Target, a TfoX/Sxy family transcriptional regulator of competence genes from Terracoccus luteus (possibly a single domain of it): MSTSDEAGVQAVDEARESFVDLLPMGPDIELRRMFGTLAALVDGHVFALVLGDQIGVKVGEAGRSELSRMPGSAPLLLGGRPMVSFPALPPGLDDDEVHAWLSRARDHVVAHPPQPRRRRR

Starting binder, a 116-residue nanobody: QVQLVESGGGLVQPGGRLRLSCAASGFTRSLKNVQWYRQSPGTERELVAAIYVRIDLIDYGDSVKGRFTISRDNAKTTVYLEMNSLKPEDTATYYCSAAVDERFYWGRGTQVTVSS

The site combined an acidic helical stretch of the target (E17 to L22), the following loop (L23 to P27), strand residues I29, L31 and L38, and another helical patch at D95, D96 and H99. The nanobody's CDR1 faced the acidic stretch, CDR2 reached from there across the loop to the second patch, and CDR3 lay against the strands. Numbering is sequential along each chain, with no antibody scheme applied.

All structures and binding outcomes here were computed, and none was measured. Each step was compared with the baseline, meaning the best design up to that point.

## Step 1: N33I

In the binder's CDR1, N33 hydrogen-bonded to the backbone of target V20 and D21 and rested against M25. The N33I variant was predicted to bind worse, so the starting design remained the baseline. No reliable complex emerged. Isoleucine has no polar side-chain group, so it probably left that stretch of backbone without a partner.

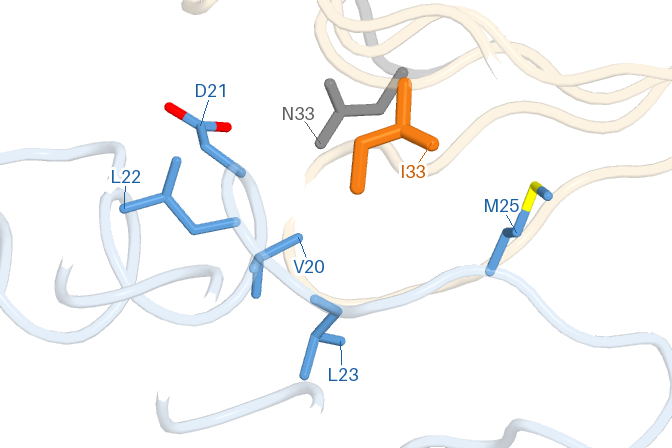
N33I beside target V20, D21 and M25, with the old side chain in gray, the new one in orange and target residues in blue. These views use one predicted model apiece and draw its polar contacts as dashes; the text counts only contacts that most of the models share.

## Step 2: I55Y

The binder was changed by I55Y, at a CDR2 residue that lay against target D95, D96 and H99. Predicted binding was badly impaired, and the edit was dropped. The variant could not be placed with confidence; a long, rigid ring may have been too much for the space beside that helix.

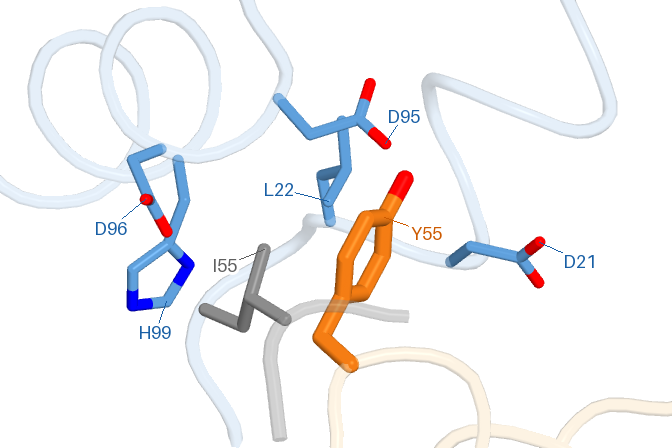
I55Y laid onto the earlier design's pose, near target D95, D96 and H99.

## Step 3: N33T

N33T replaced the binder asparagine that bonded to the backbone of target V20 and D21. Predicted affinity stayed about where it was, as did the baseline. Threonine kept the D21 backbone bond and the M25 contact, and binder R29 gained a salt bridge to target E17. Its hydroxyl and methyl apparently covered enough of asparagine's job.

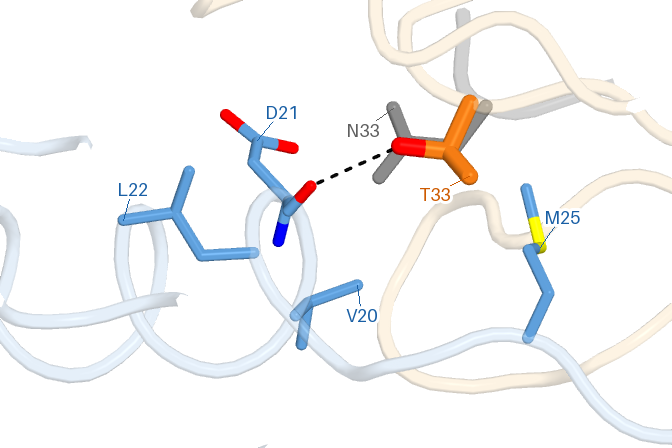
N33T with target V20, D21, L22 and M25.

## Step 4: I51L, R54L and F104W

Binder I51 only grazed target M25, and F104 sat against target I29 and L31. R54 formed salt bridges with target D21 and D95, hydrogen-bonded to S18 and touched L22. With I51L, R54L and F104W swapped in, the nanobody ended up a far weaker predicted binder, and all were discarded. There was no dependable model to inspect. Losing the positive charge between the aspartates was a plausible cause, but the edits were not separated.

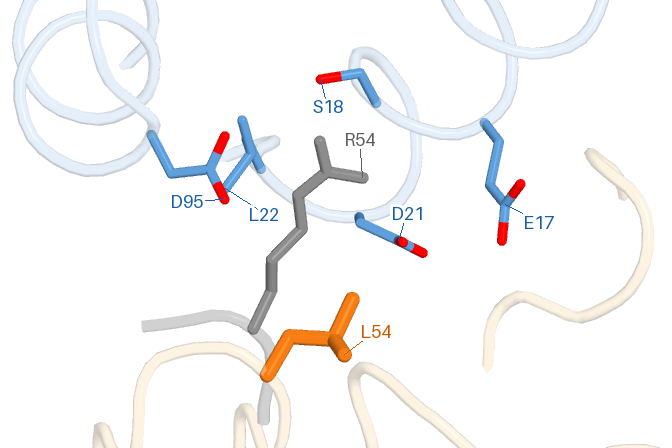
R54L laid onto the earlier design's pose, near target S18, D21, L22 and D95.

## Step 5: K32R

In CDR1, binder K32 made a salt bridge with target D21. The K32R variant was predicted to bind far better and became the baseline. Arginine kept the bridge and also nestled against D21, while binder R29 picked up a bridge to target E17. The broad, flat guanidinium group probably engaged the aspartate more fully than lysine's amine had.

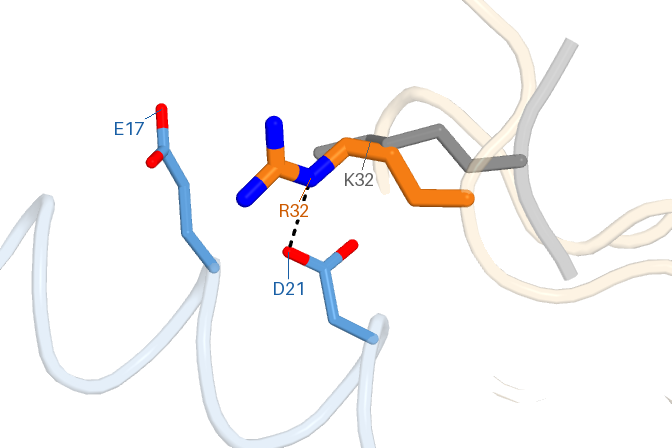
K32R with target E17 and D21.

## Step 6: R54Y

The next edit was R54Y, at the binder arginine that bridged target D21 and D95 and touched S18 and L22. A large loss of predicted binding followed, so R54 stayed. No convincing binding mode was found. A bulky, neutral ring was presumably a poor substitute for a flexible cation between acidic side chains.

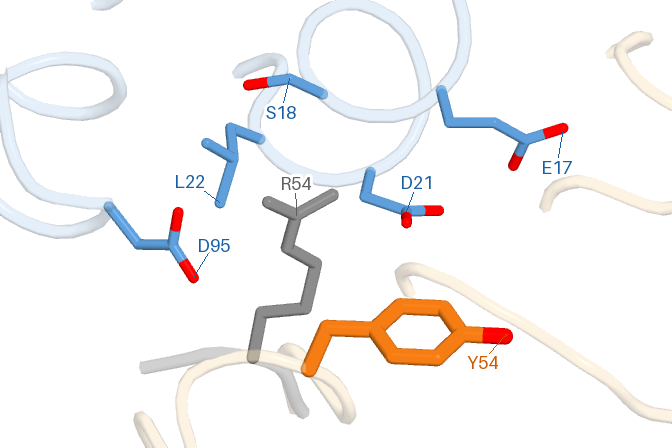
R54Y among target S18, D21, L22 and D95.

## Step 7: Y52F, R54K and F104Y

Binder Y52 touched target P24, M25 and H99 and hydrogen-bonded to the M25 backbone. R54 bridged target D21 and D95, and F104 lay against target M25, I29, E30 and L31. With Y52F, R54K and F104Y together, predicted affinity fell sharply, and none was kept. The complex was too uncertain to read. Each edit was chemically conservative, but they disturbed several parts of the interface at once, and no single one could be blamed.

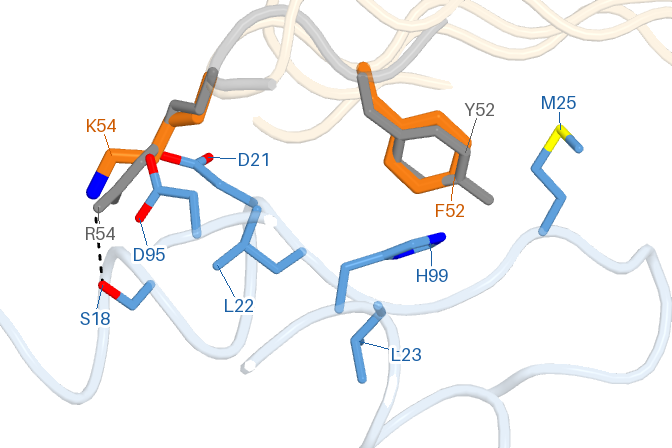
Y52F and R54K near target D21, M25, D95 and H99.

## Step 8: I55K

Binder I55 still rested on target D95, D96 and H99. Swapping in I55K left a much weaker predicted binder, and it was set aside. The lysine did bridge to target D96, and binder Q35 gained a bond to the target's G26 backbone. However, CDR1 lost the R29 bridge to target E17, along with the close fit of R32 and the backbone bond of N33 at target D21. As with tyrosine, a longer side chain may have fitted poorly here, in this case shifting the nanobody.

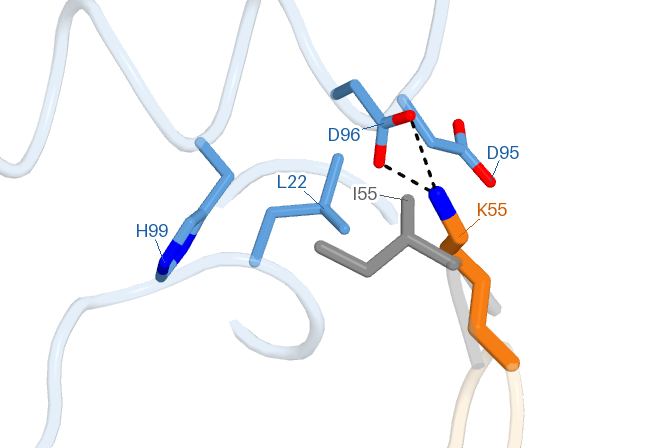
I55K with target L22, D95, D96 and H99.

## Step 9: R32H

Binder R32 lay against target D21 and formed a salt bridge with it. The R32H variant was predicted to bind far worse, so arginine was retained. Histidine still touched D21, but through a hydrogen bond with no salt bridge. Being shorter and mostly neutral, it likely lacked the reach and charge this aspartate favored.

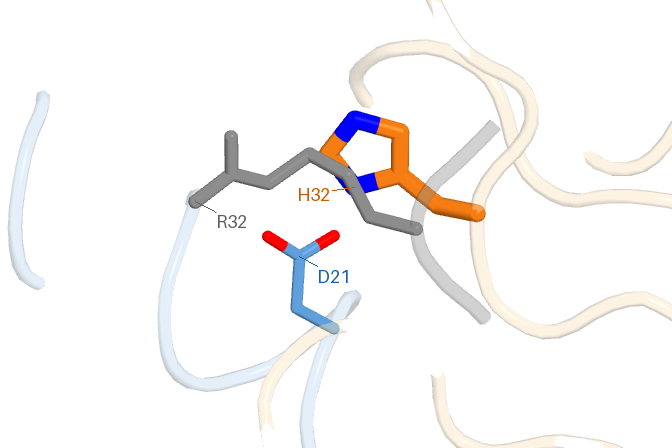
R32H beside target D21.

## Step 10: N33Y

The binder was changed by N33Y, where asparagine was now bonded to the backbone of target V20, D21 and L23 and touched D21 and M25. The prediction was a severe impairment, and the baseline held. No trustworthy complex was obtained. Tyrosine was probably too large for a position so near the target's main chain.

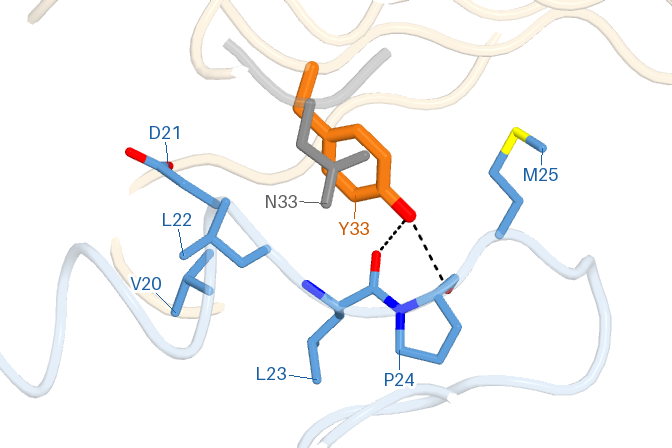
N33Y near target V20, D21, L23 and M25.

## Step 11: E102I

In CDR3, binder E102 formed salt bridges with target R16 and R33 and touched L38. With E102I, predicted affinity rose, and this became the baseline. Isoleucine leaned on those same arginines, and binder A99 came against target V20, although binder N33 lost target M25 and F104 lost target I29 and E30. Exposed salt bridges often contribute little, and this spot, flanked by arginine stems and leucines, apparently suited a nonpolar side chain better.

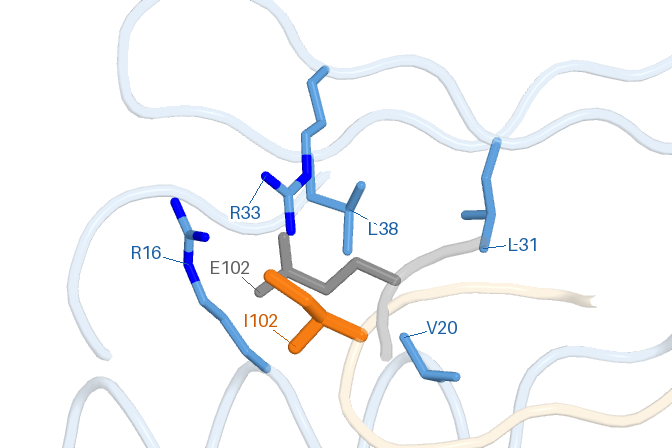
E102I with target R16, V20, L31, R33 and L38.

## Step 12: N33S

Binder N33 retained its bonds to the backbone of target V20, D21 and L23. Swapping in N33S gave a far weaker predicted binder, which was not carried forward. Its position on the target was unresolved. Since threonine had been tolerated on the starting design, a hydroxyl alone seemed insufficient; serine may have filled too little space.

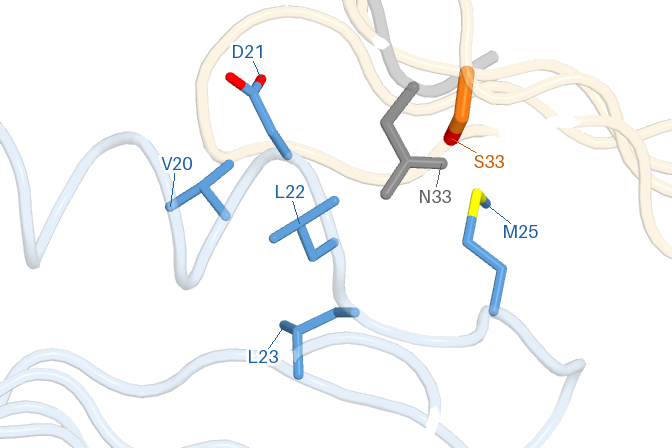
N33S near target V20, D21, L23 and M25.

## Step 13: N33T, L57K and D101G

Binder N33 held the target's backbone, L57 only brushed target H99, and D101 sat near the like-charged target E17. The variant with N33T, L57K and D101G was predicted to bind about as well, leaving the baseline unchanged. T33 bonded to the target's D21 backbone and touched M25, K57 hydrogen-bonded to target H99, and G101 removed the charge repulsion. Binder A50 and Y52 gained contact with target M25, while A99 lost target V20. The gains and losses may simply have cancelled.

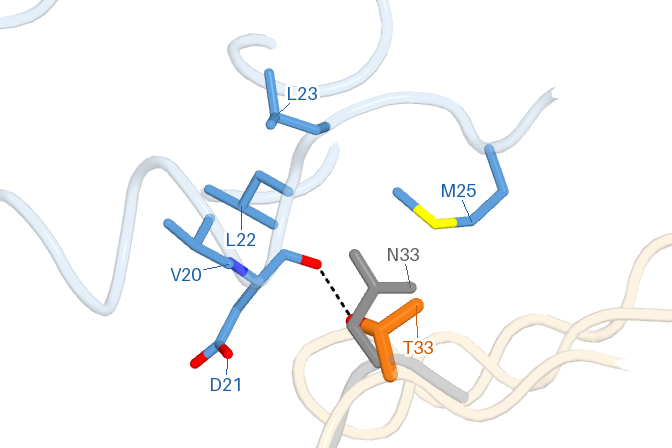
N33T with target V20, D21, L23 and M25.

## Step 14: S30K, N33T and A99L

Binder S30 had no steady target contact, N33 bonded to the backbone of target V20, D21 and L23, and A99 touched target V20. The binder received S30K, N33T and A99L together. Predicted binding was enhanced, and all three entered the baseline.

K30 formed salt bridges with target E17 and D21, L99 met target L31, and T33 merely skimmed target M25. Binder R32 added a bridge to target E17 and moved its close contact from D21 to V20, and framework L47 reached target M25. Binder Y52 lost target P24, and R54 lost its bond to target S18. Added charge at the acidic helix and added nonpolar bulk at the strand could both have helped, but neither was tested alone.

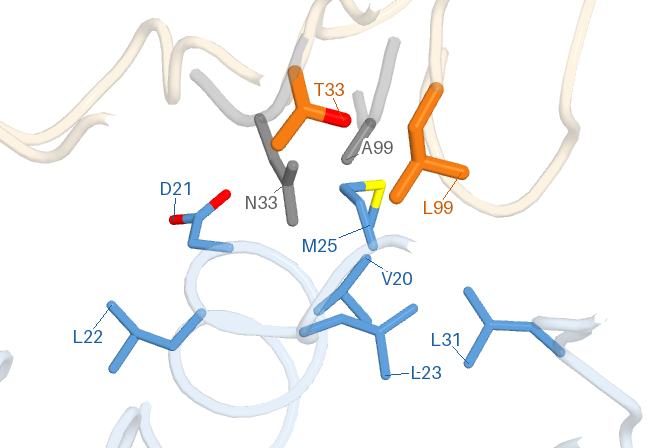
N33T and A99L with target V20, D21, M25 and L31.

## Step 15: R54K

By now, binder R54 simply rested against target D21, without its earlier salt bridges. With R54K, predicted affinity was essentially unchanged, and the baseline kept arginine. Lysine touched D21 too, while binder Y52 shifted from target L22 and L23 toward P24 and M25. Either long cation seemed adequate on this baseline, perhaps because CDR1 now supplied the salt bridges.

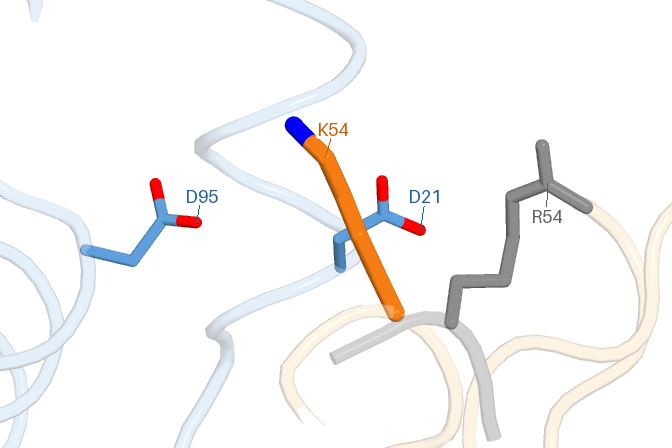
R54K with target D21 and D95.

## Step 16: A50E

In CDR2, binder A50 sat against target M25. Swapping in A50E produced a much weaker predicted binder, and it was rejected. The modelling gave no credible complex. A larger, charged side chain likely crowded the methionine and was costly to bury beside it.

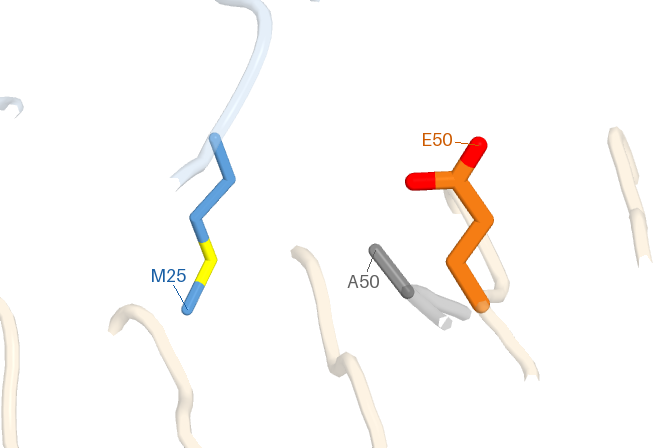
A50E beside target M25.

## Step 17: Y52F

Binder Y52 lay against target L22, L23 and H99 and hydrogen-bonded to the backbone of L23 and M25. The Y52F variant was predicted to bind about as well, so tyrosine stayed. Phenylalanine lost the hydrogen bonds but kept the other contacts and added target D21, suggesting that the ring mattered more than the hydroxyl on this baseline.

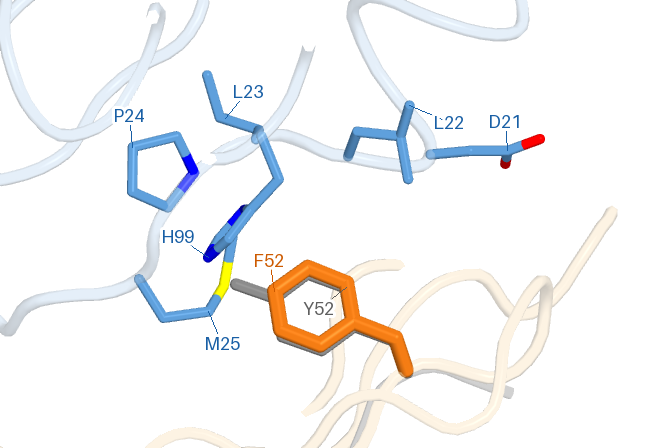
Y52F with target D21, L22, L23, M25 and H99.

## What this target wants

The best design overall came from step 14. It carried S30K, K32R, N33T, A99L and E102I, and was predicted to bind far better than the start, with a confidently modelled interface.

Final sequence: QVQLVESGGGLVQPGGRLRLSCAASGFTRKLRTVQWYRQSPGTERELVAAIYVRIDLIDYGDSVKGRFTISRDNAKTTVYLEMNSLKPEDTATYYCSALVDIRFYWGRGTQVTVSS

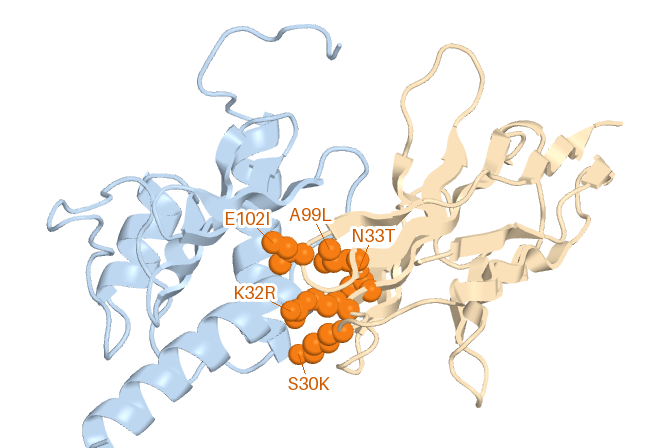
The whole final complex, with the target in pale blue, the binder in pale orange and side chains that differ from the start as orange spheres.

The predictions favored long, positive side chains facing target E17 and D21. Arginine at binder position 32 was the clearest case, joined by K30 as part of a combined change. Position 54 accepted arginine or, on the last baseline, lysine.

Around the target's loop, the favored design had a small residue at binder position 50, with Q35, L47 and F104 also touching target M25 and Y37 bonding to the G26 backbone. Binder position 52 took either tyrosine or phenylalanine, and position 33 suited asparagine or threonine. The target's strands favored nonpolar CDR3 residues, most clearly I102 against target V20, L31, R33 and L38, with L99 alongside.

The predictions argued against histidine at binder position 32, isoleucine, tyrosine or serine at 33, glutamate at 50, tyrosine at 54, and tyrosine or lysine at 55. They also gave no reason to chase every salt bridge, since the design improved on losing those at binder position 102 and worsened on gaining one at 55.